# A helical minibinder against a bacterial DUF3870 protein

A tyrosine stands out from a β-strand of the target, a bacterial DUF3870 domain-containing protein, among smaller leucine, valine and alanine side chains. A 79-residue minibinder lays its first and third helices across this surface. All structures and binding effects described here are computed, and none has been measured.

Target sequence: MDKTNILLFSGYARLPSGTVSSEVYTVMALVVLVDIETDTIVEVDSTLSTRLAERFVSRLIVGQKLEPDIGKLVGKINHAYQGSANKAIITALRIIADKYQSYKLKR

Starting binder: SDAERAIQDAFFAPFDELMDILDSFPDTSRSELLSSISKVLKDFEALLREAKKKGASPEIIEQIERIIRFVRRILRILQ

The binder's first helix brings Phe15 and Met19 against that tyrosine, target Tyr12, and Leu22 against target Leu8 and Ser10. On its third helix, Phe70 covers target Ala29, Val31 and Asp45 through Thr47, flanked by binder Arg66 and Arg73. Each round mutates the parent, the best binder up to that point, and only an improvement replaces it.

## Round 1: Leu78 to Val

Changing Leu78 to Val leaves predicted binding about the same. Both side chains, at the end of helix 3, only graze target Leu8, so shortening this one probably sacrifices little. The parent stays.

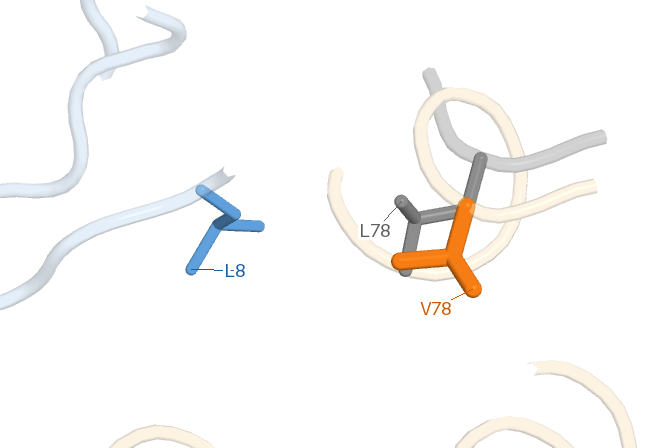
Leu78 to Val near target Leu8, with the old side chain gray, the new one orange and target residues blue. Only one of the repeated predictions is pictured each time, with dashes for its possible hydrogen bonds; the text goes by what most predictions agree on, which may be fewer bonds.

## Round 2: Leu22 to Lys, Leu78 to Met

With Leu22 to Lys and Leu78 to Met, the binder underperforms badly in silico and cannot be placed reliably. Leu22 lay against target Leu8 and Ser10, whereas position 78 was peripheral. Burying a charge at 22 is the likelier problem, though the mutations are not separated.

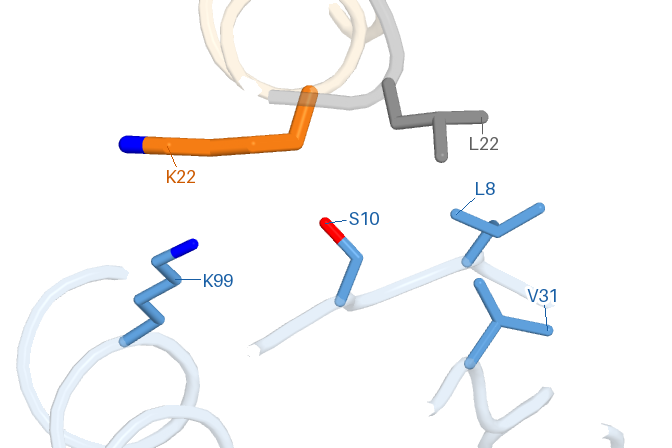
Leu22 to Lys, overlaid on the parent's pose, with target Leu8, Ser10, Val31 and Lys99.

## Round 3: Gln8 to Ser, Ser57 to Met

Together, Gln8 to Ser and Ser57 to Met are predicted to improve binding. Gln8, in helix 1, gives up a hydrogen bond to the backbone of target Tyr25, and serine merely brushes Val24 and Tyr25. Loop position 57 makes no consistent contact before or after. Binder Asp27 gains a salt bridge to target Lys106, but the local contacts do not explain the improvement. Both mutations are carried forward.

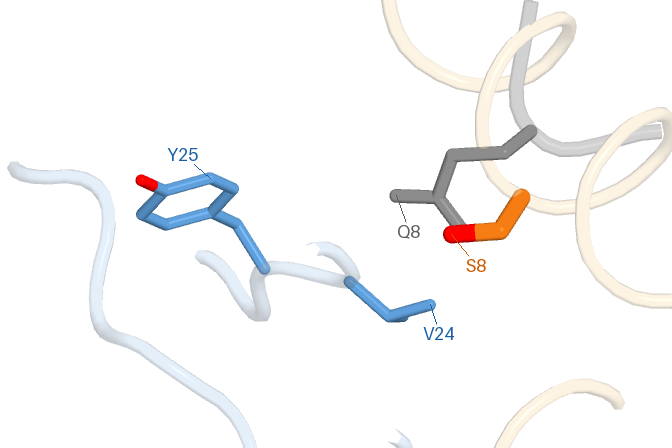
Gln8 to Ser beside target Val24 and Tyr25.

## Round 4: Asp16 to His

The modelled interaction gets stronger when Asp16, in helix 1, becomes His. Aspartate formed a salt bridge with target Arg14; histidine instead rests against target Tyr12 and hydrogen-bonds to it. A polar ring plausibly suits tyrosine on both counts, enough to outweigh losing that bridge and the one to target Lys106. This becomes the parent.

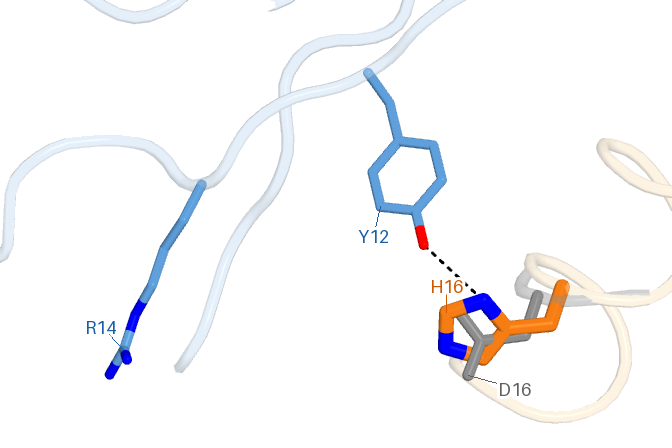
Asp16 to His with target Tyr12 and Arg14.

## Round 5: Phe15 to His, Phe70 to His

Phe15 to His with Phe70 to His is strongly disfavored by the calculation, and no dependable complex emerges. Phe15 covered target Tyr12, Val27 and Ala29, while Phe70 spanned Ala29, Val31 and the Asp45 to Thr47 stretch. Histidine is probably too polar for at least one of these central positions.

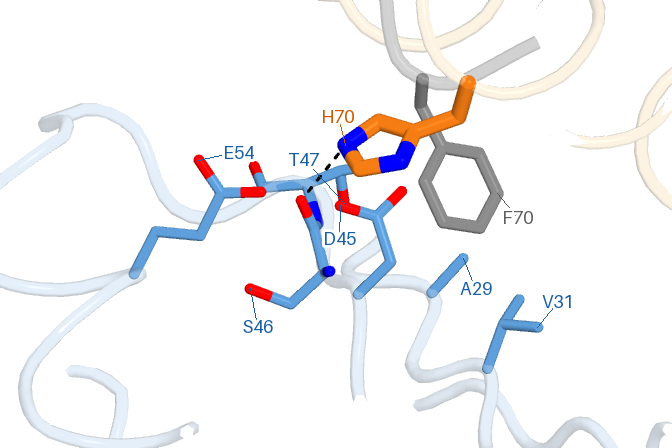
Phe70 to His with target Ala29, Val31, Asp45, Ser46, Thr47 and Glu54.

## Round 6: Leu22 to Ala, Asp23 to Lys, Ile60 to Thr, Leu78 to Tyr

Combining Leu22 to Ala, Asp23 to Lys, Ile60 to Thr and Leu78 to Tyr is predicted to impair binding severely, leaving the binding mode uncertain. In the parent, these residues meet target Leu8 and Ser10, Lys99, Val24 and Met1, respectively. Lost hydrophobic bulk, a salt bridge turned repulsive or a crowding tyrosine could each contribute.

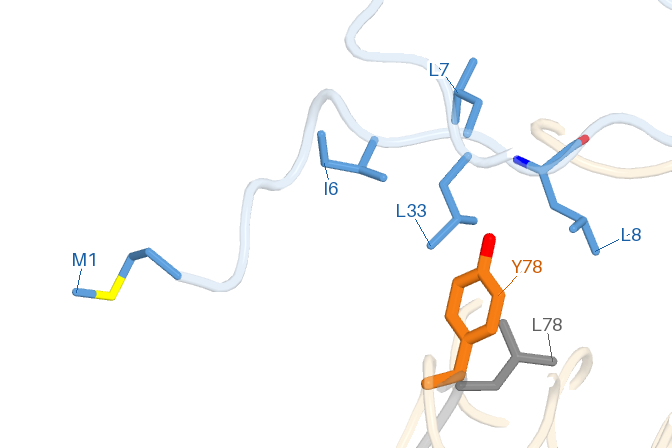
Leu78 to Tyr with target Met1, Ile6, Leu7, Leu8 and Leu33.

## Round 7: Gln63 to Leu, Arg66 to Asp

The variant with Gln63 to Leu and Arg66 to Asp is expected to be a much weaker binder. These helix 3 residues hydrogen-bonded to the target backbone, Gln63 at Val27 and Arg66 at Thr47. Their replacements still touch those residues but make neither bond, which may leave backbone groups covered and unpaired.

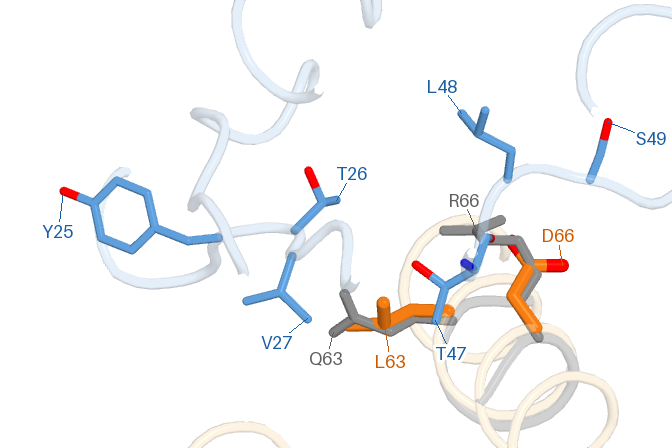
Gln63 to Leu and Arg66 to Asp with target Tyr25 through Val27 and Thr47 through Ser49.

## Round 8: Met19 to Asn

On its own, Met19 to Asn makes the modelled interaction far weaker. Asparagine still reaches target Tyr12 from helix 1, so proximity is not enough. A short, polar amide presumably covers the ring less well than flexible, nonpolar methionine and costs more to strip of water.

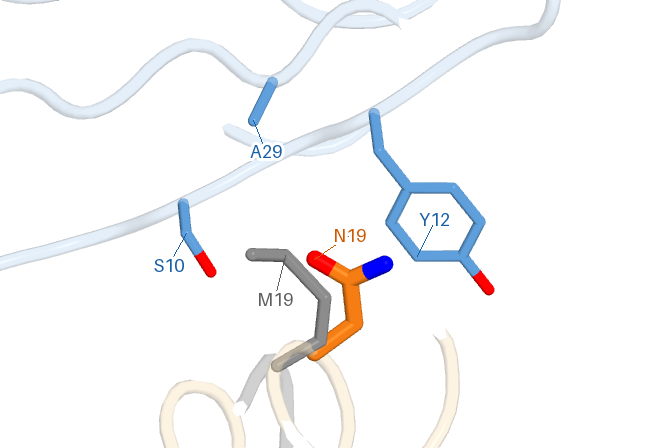
Met19 to Asn with target Ser10, Tyr12 and Ala29.

## Round 9: Asp23 to Glu, Ile77 to Val

The calculation heavily disfavors Asp23 to Glu paired with Ile77 to Val. Glutamate preserves the salt bridge to target Lys99. Valine, late in helix 3, keeps target Leu33 but loses Glu43 and a backbone hydrogen bond to Met1, while binder Phe11 leaves target Val27. Reduced packing may matter, but neither mutation is isolated.

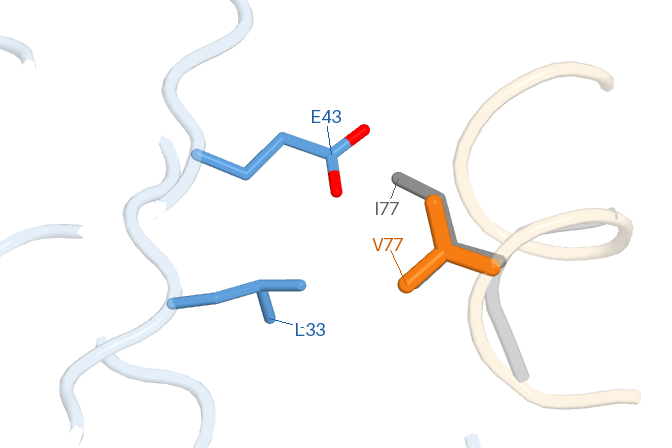
Ile77 to Val with target Leu33 and Glu43.

## Round 10: Asp23 to Glu, Arg30 to Leu

Asp23 to Glu, now with Arg30 to Leu, underperforms in silico. The bridge to target Lys99 survives, while leucine in helix 2 cannot reproduce the arginine's hydrogen bond to the backbone of target Met1. Glu23 on the binder is common to this round and the previous one, so its extra length is suspect, though unproven.

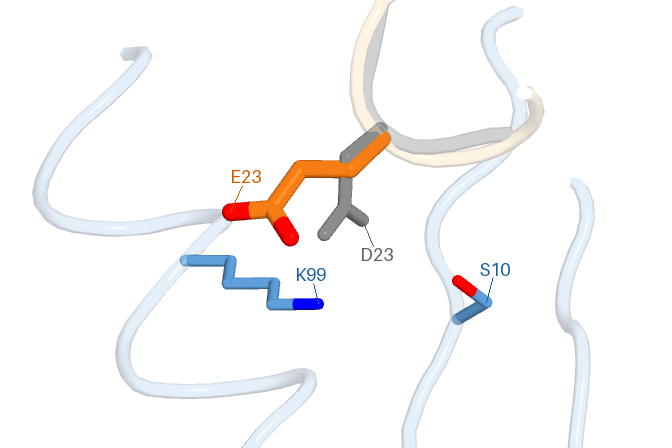
Asp23 to Glu with target Ser10 and Lys99.

## Round 11: Phe70 to Trp, Leu78 to Met

Predicted binding is essentially unchanged by Phe70 to Trp and Leu78 to Met. Tryptophan retains the phenylalanine's contacts, adds target Leu30 and hydrogen-bonds to the backbone of Asp45. Position 78 shifts from target Met1 to Leu8. Losses elsewhere, including binder His16's packing with target Tyr12, may cancel any gain. The larger ring appears to fit, but the parent stands.

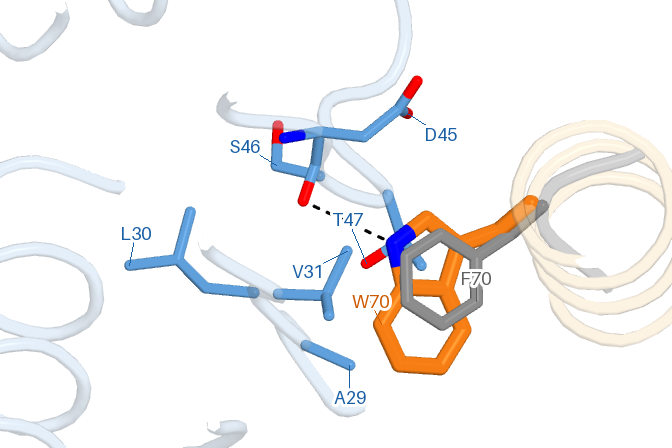
Phe70 to Trp with target Ala29 through Val31 and Asp45 through Thr47.

## Round 12: Gln63 to Leu, Arg66 to Val

Gln63 to Leu alongside Arg66 to Val is predicted to impair binding. Valine touches target Thr47 and Ser49, leucine just skims target Tyr25, and both backbone hydrogen bonds disappear again. The penalty is milder than in round 7, suggesting that a neutral side chain at 66 is easier to accommodate than a carboxylate.

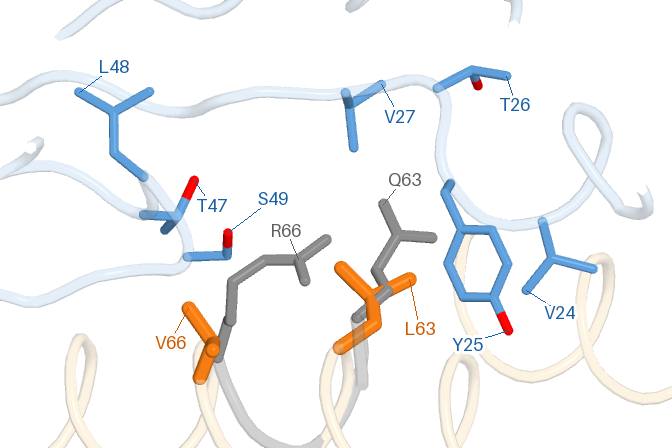
Arg66 to Val and Gln63 to Leu with target Val24 through Val27 and Thr47 through Ser49.

## Round 13: Phe15 to Trp, Phe25 to Trp

Enlarging both Phe15 and Phe25 to Trp gives what is expected to be a far weaker binder. Trp15 reaches target Met28 but abandons Tyr12, and binder His16 loses that tyrosine too. Trp25 drops target Met1 and gains a hydrogen bond to the backbone of Leu8. The extra bulk may displace helix 1 from the tyrosine, although either ring could be responsible.

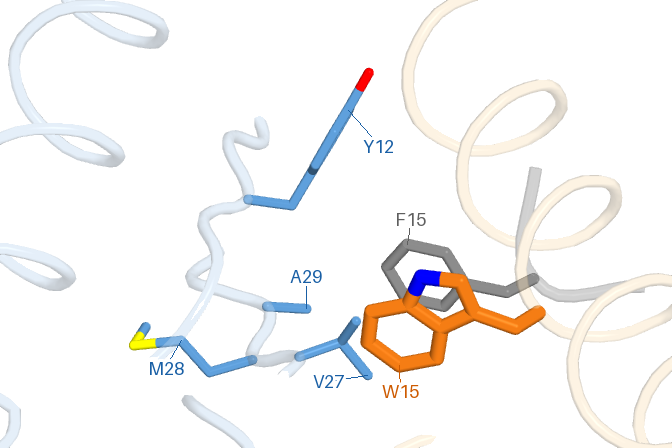
Phe15 to Trp with target Tyr12, Val27, Met28 and Ala29.

## Round 14: Gln79 to Ser

Gln79 to Ser makes no appreciable difference in silico. Neither side chain at the binder's C-terminus engages the target consistently, and the parent is retained.

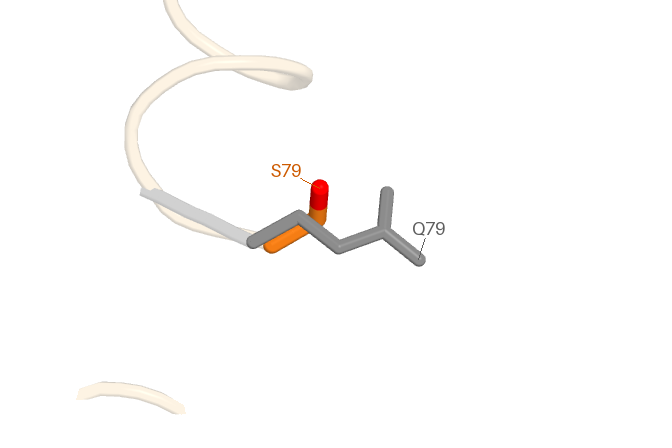
Gln79 to Ser, with no target residue close enough to draw.

## Round 15: Phe12 to Lys, Phe25 to Ala, Arg66 to Leu, Arg73 to Ala

Under Phe12 to Lys, Phe25 to Ala, Arg66 to Leu and Arg73 to Ala, the modelled interaction gets much weaker. Binder position 12 loses target Tyr25 and Val27, and position 25 keeps only Leu8. Removing the arginines eliminates hydrogen bonds to the target backbone at Ser46 and Thr47, along with the salt bridge to Asp45. The binder also shifts, so the damage cannot be apportioned.

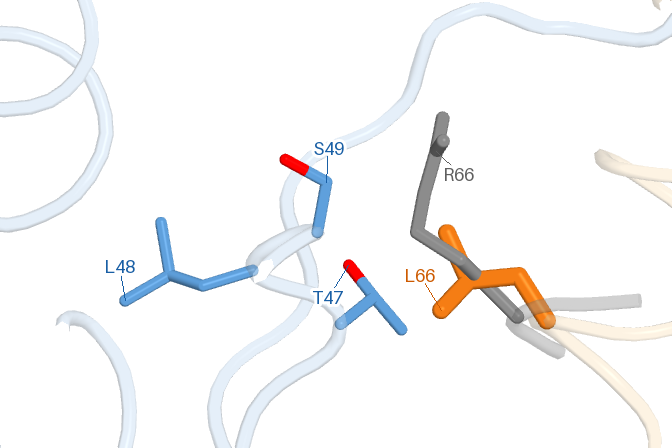
Arg66 to Leu with target Thr47, Leu48 and Ser49.

## Round 16: Pro26 to Ala, Ile67 to Asn, Ile77 to Met, Leu78 to Val

The binder bearing Pro26 to Ala, Ile67 to Asn, Ile77 to Met and Leu78 to Val outperforms the parent in silico. Ala26 loosens contact with target Leu7, and Asn67, like the isoleucine, only grazes target Thr47. Met77 keeps target Leu33 but loses Glu43 and Met1, which Val78 also leaves. Meanwhile, binder Met19 reaches target Ala29, and binder Arg66 adds a hydrogen bond to the backbone of target Val27. Trading peripheral contacts for central ones may explain the gain, but no single mutation can be credited. All four are kept.

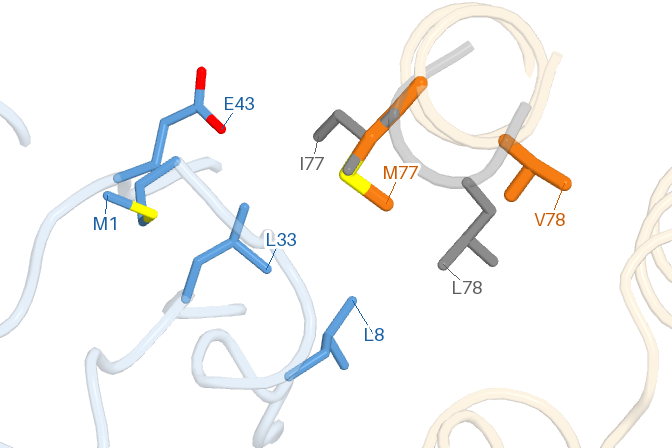
Ile77 to Met and Leu78 to Val with target Met1, Leu8, Leu33 and Glu43.

## The resulting binder

The best design overall combines the mutations of rounds 3, 4 and 16. It is expected to be a much stronger binder than the starting design, and its interface is modelled with confidence.

Final binder: SDAERAISDAFFAPFHELMDILDSFADTSRSELLSSISKVLKDFEALLREAKKKGAMPEIIEQIERNIRFVRRILRMVQ

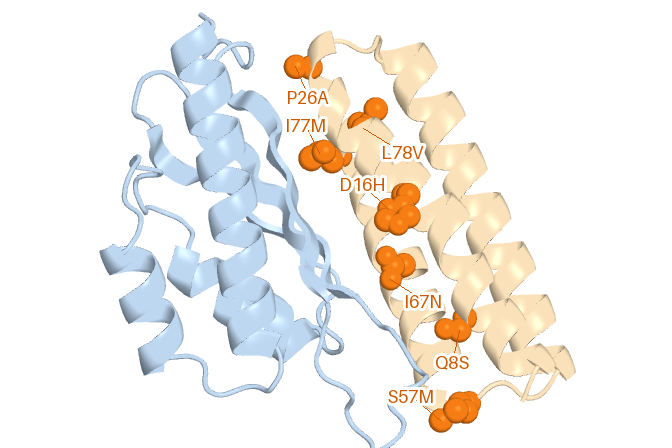
The final complex, with the target pale blue, the binder pale orange and side chains that differ from the start as orange spheres.

## What this target wants

The predictions favor a binder that surrounds target Tyr12 with phenylalanine at 15, methionine at 19 and histidine at 16. The evidence is cleanest for 16 and 19, each mutated alone. The rest of the hydrophobic face comprises binder Phe11 and Phe12 over target Val27, Leu22 and Phe25 over target Leu8, Met77 against target Leu33, and a large aromatic at 70, where tryptophan seems tolerated.

Around that face, the calculation favors long hydrogen-bond donors at binder positions 63, 66 and 73 to meet the target backbone, with Arg73 also pairing with target Asp45, and aspartate at 23 opposite target Lys99. These preferences come from combined mutations and are less certain. Binder positions 78 and 79 appear permissive.

The predictions argue against polar residues at 15, 19, 22 or 70, against enlarging Phe15 and Phe25 together, and against exchanging the backbone-binding side chains for hydrophobic or acidic ones.